Client: The target is a bacterial hydrogenase formation chaperone of the HypC/HybG/HupF family: MCLAIPGRLVEVGEREAVVDLDGVRRSISTILLEEPPEVGDWVVIHVGFAITRLDVTEAETTLALLREALRENDTRSP

The starting binder is an antibody Fv: VH: QVQLKESGPGLVAPSQSLSITCTVSGFSLLDRFIHWVRQPPGKGLEWLGMMFGLGTARYNSALKSRLSISKDNSKSQVFLKMNSLQTDDTAMYYCASDGGGETLDADYWGQGTSVTVSS VL: DIVMTQSPSSLAMSVGQKVTMNCKSSQSLFSSLNGKNALAWYQQKPGQSPKLLIYFANTRASGVPDRFIGSGSGTDFTLTISSVEAEDLADYFCQQIYELPFTFGGGTKVEIK

How does it sit?

Consultant: Every structure and outcome here is a computational prediction, with no experimental measurement behind it. Numbering runs sequentially along each chain; H: and L: mark the binder's heavy and light chains, and unprefixed residues are the target's.

Leu32, in a target loop, lies among H:Phe33, H:Phe52, H:Leu104, L:Leu100 and L:Phe102. The heavy loops also cover His46, Val47, Phe49 and Ile51. H:Arg58 hydrogen-bonds to the backbone of Leu32 and Ile51, and the framework residue H:Lys64 forms a salt bridge with Glu34. On the light side, L:Tyr98 hydrogen-bonds to Arg15, while L:Leu33 rests against Glu16 and Ser29. This design is our reference until a step improves on it.

Client: What does H:F52Y + L:S32D + L:I97F + L:F102M do?

Consultant: The predicted effect is negative. Both replaced phenylalanines touch Leu32 in the reference, whereas L:Ser32 only grazes Glu16 and L:Ile97 grazes Ile31. The variant cannot be placed reliably. Disturbed packing around Leu32 is plausible, but no single edit can be blamed.

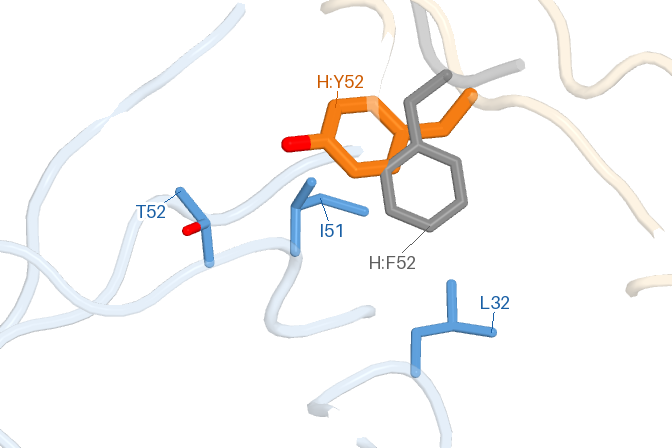
H:F52Y beside Leu32, Ile51 and Thr52, with the old side chain gray, the new one orange and target residues blue. Throughout, dashed lines are the polar contacts of just the one model drawn; some don't hold up in repeat predictions, and the text doesn't count them.

Client: And L:L100R?

Consultant: Here the predicted effect is strongly negative. L:Leu100, in CDR-L3, lies against Leu32, and with arginine no dependable binding pose emerges. A long, charged side chain probably fits poorly in that nonpolar cluster.

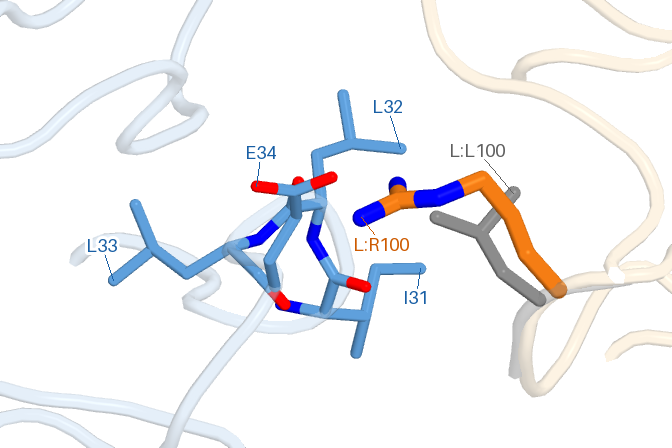
L:L100R laid onto the reference pose, near Ile31, Leu32, Leu33 and Glu34.

Client: What about H:L30N?

Consultant: It has a positive predicted effect and becomes the reference. The CDR-H1 leucine touches Met1, while the asparagine just brushes His46. Elsewhere, H:Phe33 gains Phe49 and H:Leu54 loses Ile51. A small polar residue may suit this edge of the interface, though the contacts give no clear cause.

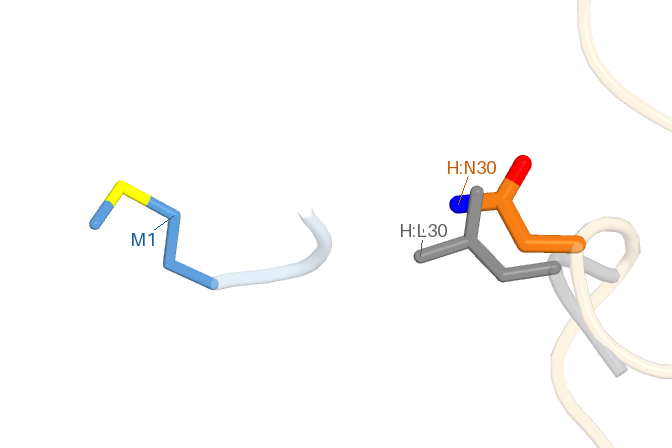
H:L30N with the target's Met1.

Client: How does H:F33M + H:G101Y + L:S31D + L:L100I fare?

Consultant: The prediction is a large negative effect, with no trustworthy pose. In the reference, the ring of H:Phe33 spans Leu32, His46, Val47 and Phe49, and L:Leu100 also meets Leu32. H:Gly101 and L:Ser31 merely skim Val47 and Arg15, respectively. Reshaping two central side chains could be the trouble, as could the added bulk or charge.

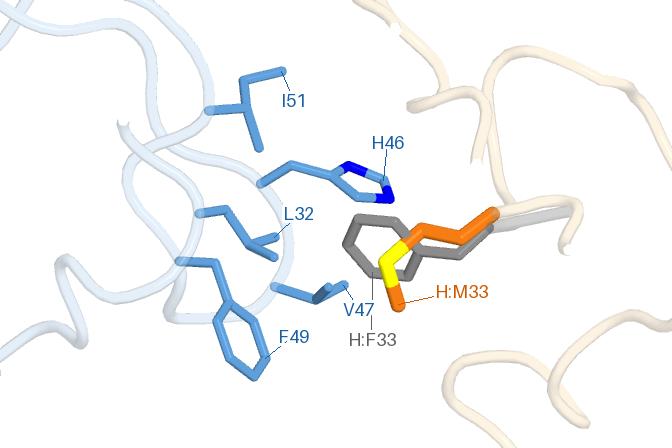
H:F33M laid onto the reference pose, among Leu32, His46, Val47, Phe49 and Ile51.

Client: What happens with L:S31P?

Consultant: This step comes out negative in the prediction. The CDR-L1 serine has a faint contact with Arg15, and proline keeps no consistent one. So small a loss explains little; proline may instead constrain the loop unfavorably.

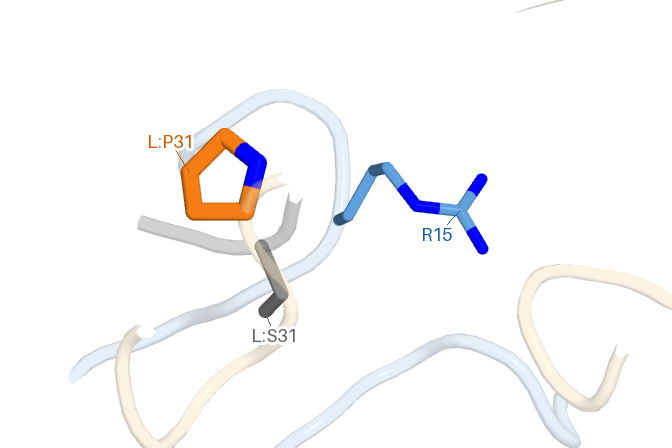
L:S31P near the target's Arg15.

Client: And H:M50D + H:F52D + L:Y98L + L:E99D?

Consultant: A strongly negative effect is predicted, and the binder's placement becomes uncertain. H:Met50 and H:Phe52, in CDR-H2, both lie against Leu32, where burying two carboxylates would likely be costly. The step also removes the tyrosine that engages Arg15 and shortens L:Glu99, which grazes it, so the causes cannot be separated.

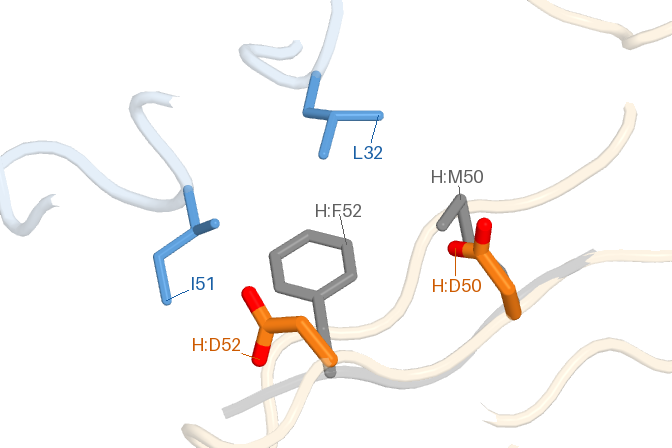
H:F52D and H:M50D laid onto the reference pose, beside Leu32 and Ile51.

Client: What of H:R58Y + H:G101I + H:E102M + L:E99W?

Consultant: Its predicted effect is also strongly negative, again without a credible pose. It replaces H:Arg58, which bonds to the target backbone and rests on Glu34. It also puts large nonpolar groups beside Val47, through the two CDR-H3 edits, and a tryptophan near Arg15. Losing the arginine's bonds is a reasonable suspect, but is not isolated.

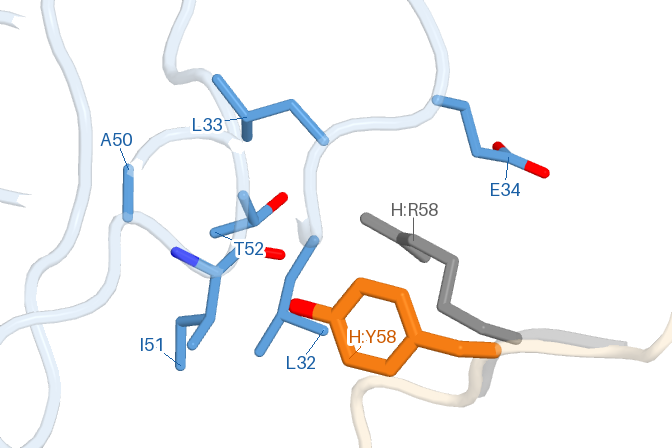
H:R58Y laid onto the reference pose, with target residues including Leu32, Glu34 and Ile51.

Client: What does L:F102V do?

Consultant: The predicted effect is negative by a wide margin. This CDR-L3 ring presses on Ile31 and Leu32 in the reference, and the valine variant has no well-defined pose. Valine is probably too short to fill the same space.

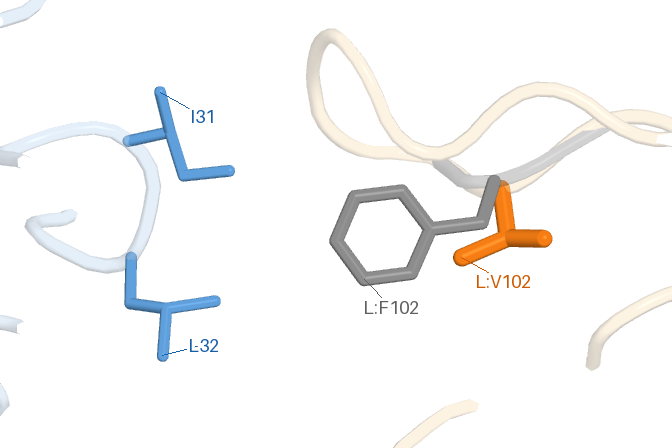
L:F102V laid onto the reference pose, next to Ile31 and Leu32.

Client: And L:F102Y?

Consultant: That too has a strongly negative predicted effect and leaves the pose unresolved. Tyrosine keeps the ring but adds a hydroxyl, which may lack room or a polar partner near Ile31 and Leu32. Together with valine, it suggests a closely fitted nonpolar site.

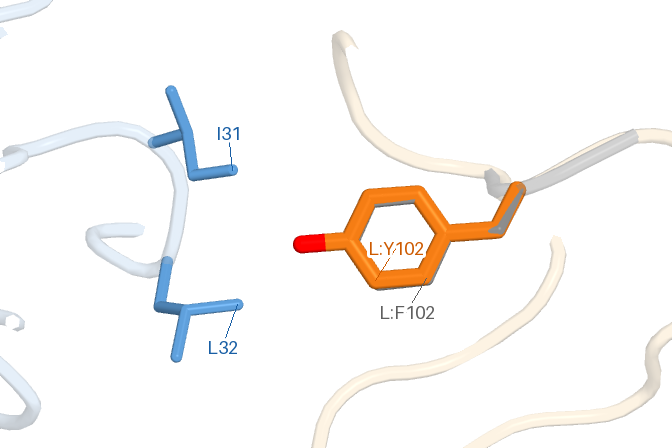
L:F102Y laid onto the reference pose, next to Ile31 and Leu32.

Client: How about H:L104S?

Consultant: The effect is predicted to be negative. The CDR-H3 leucine bridges Leu32 and Phe49, whereas serine reaches only Phe49. Also lost are the bond from H:Arg58 to Ile51, the salt bridge from H:Lys64 to Glu34, and the contact of L:Phe102 with Leu32. Leucine's bulk seems to help seat the wider interface.

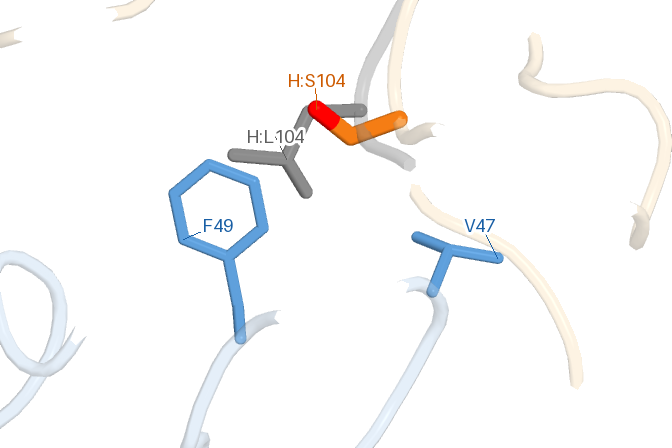
H:L104S near Val47 and Phe49, with the old binder laid onto the new pose.

Client: What comes of H:F52W?

Consultant: The predicted effect is roughly neutral, so the reference stays. Tryptophan keeps Ile51 but trades Leu32 for His46. H:Phe33 shifts from Phe49 to Ile51, and H:Arg58 gains a salt bridge with Glu34. The larger ring appears to be accommodated, with gains offsetting losses.

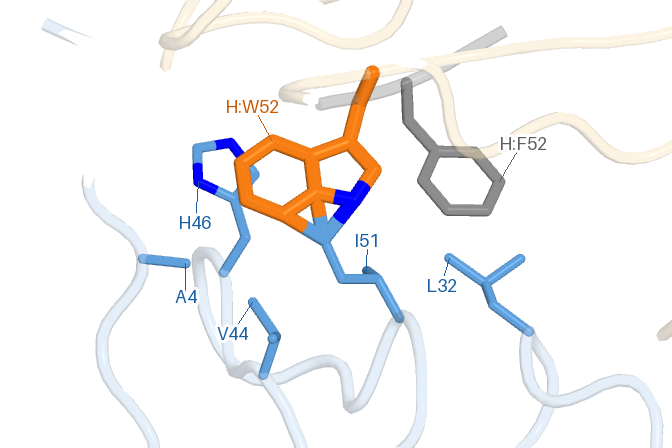
H:F52W among Ala4, Leu32, Val44, His46 and Ile51.

Client: And L:Y98M?

Consultant: Essentially no effect is predicted, and the tyrosine is retained. Methionine still lies along Arg15 but loses the hydrogen bonds to it. L:Gln27 picks up a bond to Arg15, which may compensate, while H:Phe33 lets go of Phe49.

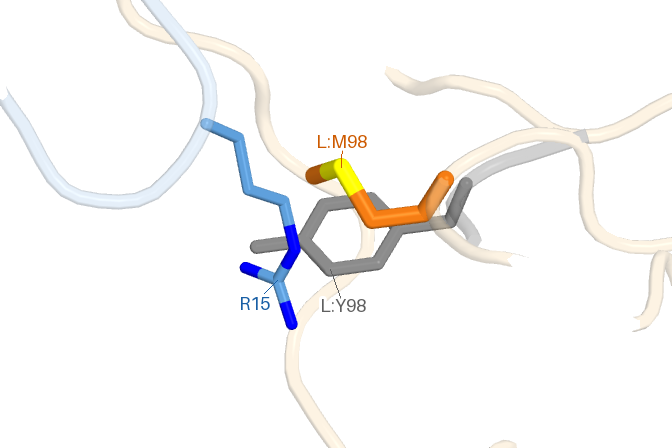
L:Y98M beside the target's Arg15.

Client: What about H:F52L?

Consultant: The predicted effect is positive, and the edit joins H:L30N in the reference. Leucine touches Leu32 and Ile51 just as phenylalanine does, and H:Phe33 loses Phe49, so the contacts alone do not explain the gain. A branched aliphatic side chain may simply fit these two aliphatic partners better than a ring.

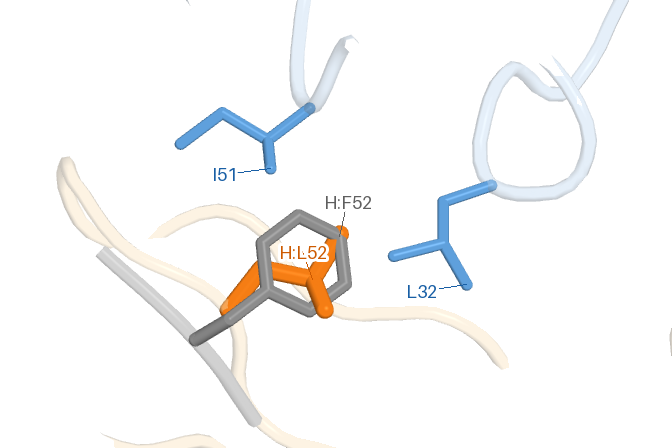
H:F52L with Leu32 and Ile51.

Client: How does H:G53L + H:T56V + H:T103P + L:N34R fare?

Consultant: Together they have a positive predicted effect, and all four enter the reference. In CDR-H2, H:Gly53 and H:Thr56 only graze the strand around Ile51; now H:Leu53 rests on His46 and H:Val56 on Thr52. The other two positions go from no stable contact to H:Pro103 against Val47 and Phe49, and L:Arg34 against Phe49. L:Leu33 also gains Ile28. Broader coverage of this largely nonpolar surface probably helps, though the credit belongs to the set.

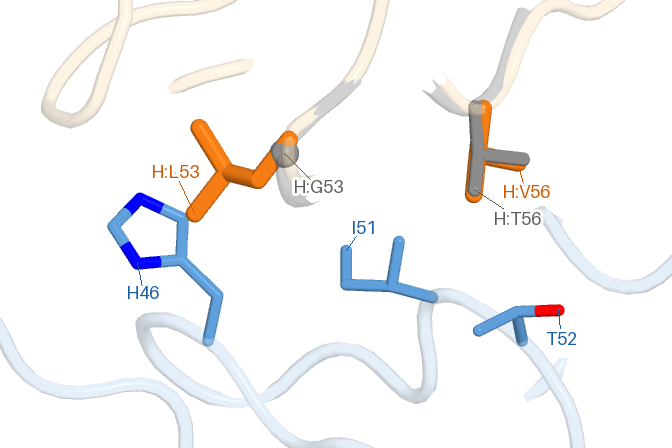
H:T56V and H:G53L beside His46, Ile51 and Thr52.

Client: What does H:E102D do?

Consultant: The predicted effect is large and negative. H:Glu102 has no lasting target contact in the current reference, and neither does aspartate. Yet H:Val56 loses Thr52, and H:Arg58 loses its bond to Ile51 while gaining contact with Leu33. The shorter side chain may alter the shape of CDR-H3 and shift the binder, but local contacts offer no explanation.

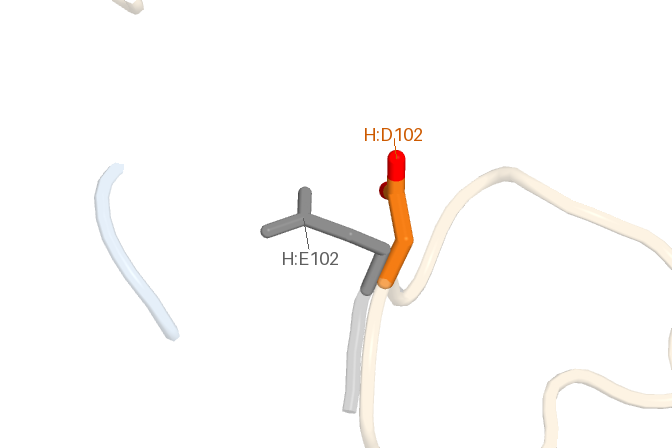
H:E102D, with no target residue close enough to draw.

Client: And L:N58S?

Consultant: It is about neutral in the prediction and is not kept. Neither asparagine nor serine at this CDR-L2 position holds a contact with the target, which fits the lack of change.

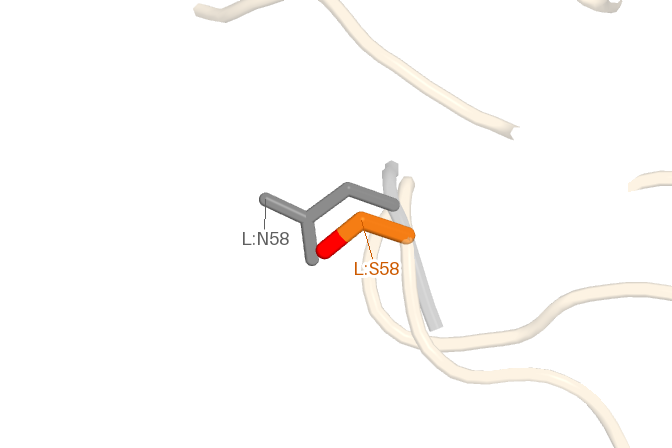
L:N58S, with no target residue close enough to draw.

Client: Where does that leave the design?

Consultant: The best overall carries H:L30N + H:F52L + H:G53L + H:T56V + H:T103P + L:N34R. It is predicted to be far better than the start, with moderate confidence in the modelled interface.

Its sequence is: VH: QVQLKESGPGLVAPSQSLSITCTVSGFSLNDRFIHWVRQPPGKGLEWLGMMLLLGVARYNSALKSRLSISKDNSKSQVFLKMNSLQTDDTAMYYCASDGGGEPLDADYWGQGTSVTVSS VL: DIVMTQSPSSLAMSVGQKVTMNCKSSQSLFSSLRGKNALAWYQQKPGQSPKLLIYFANTRASGVPDRFIGSGSGTDFTLTISSVEAEDLADYFCQQIYELPFTFGGGTKVEIK

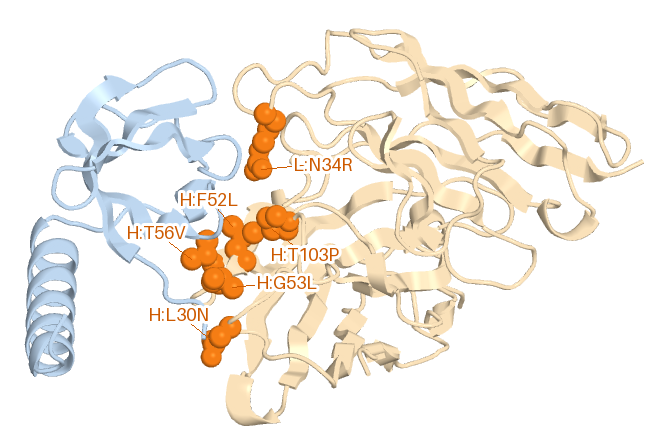
The whole final complex, with the target pale blue, the binder pale orange and side chains that differ from the start as orange spheres.

Client: What does this target want from a binder?

Consultant: The predictions favor a close nonpolar enclosure of Leu32 by H:Phe33, H:Leu52, H:Leu104, L:Leu100 and L:Phe102. At H:52, leucine does better than phenylalanine or tryptophan. Beside that core, the best design keeps H:Arg58 bonded to the target backbone and both H:Arg58 and H:Lys64 paired with Glu34, although neither is tested alone. Against Arg15, tyrosine and methionine serve about equally at L:98.

They also favor asparagine over leucine at H:30 and, as a group, H:Leu53, H:Val56, H:Pro103 and L:Arg34 covering His46, Val47, Phe49 and Thr52. They disfavor charged or small polar side chains around Leu32, valine or tyrosine at L:102, proline at L:31, and aspartate at H:102, even though that position makes no steady contact in the best design.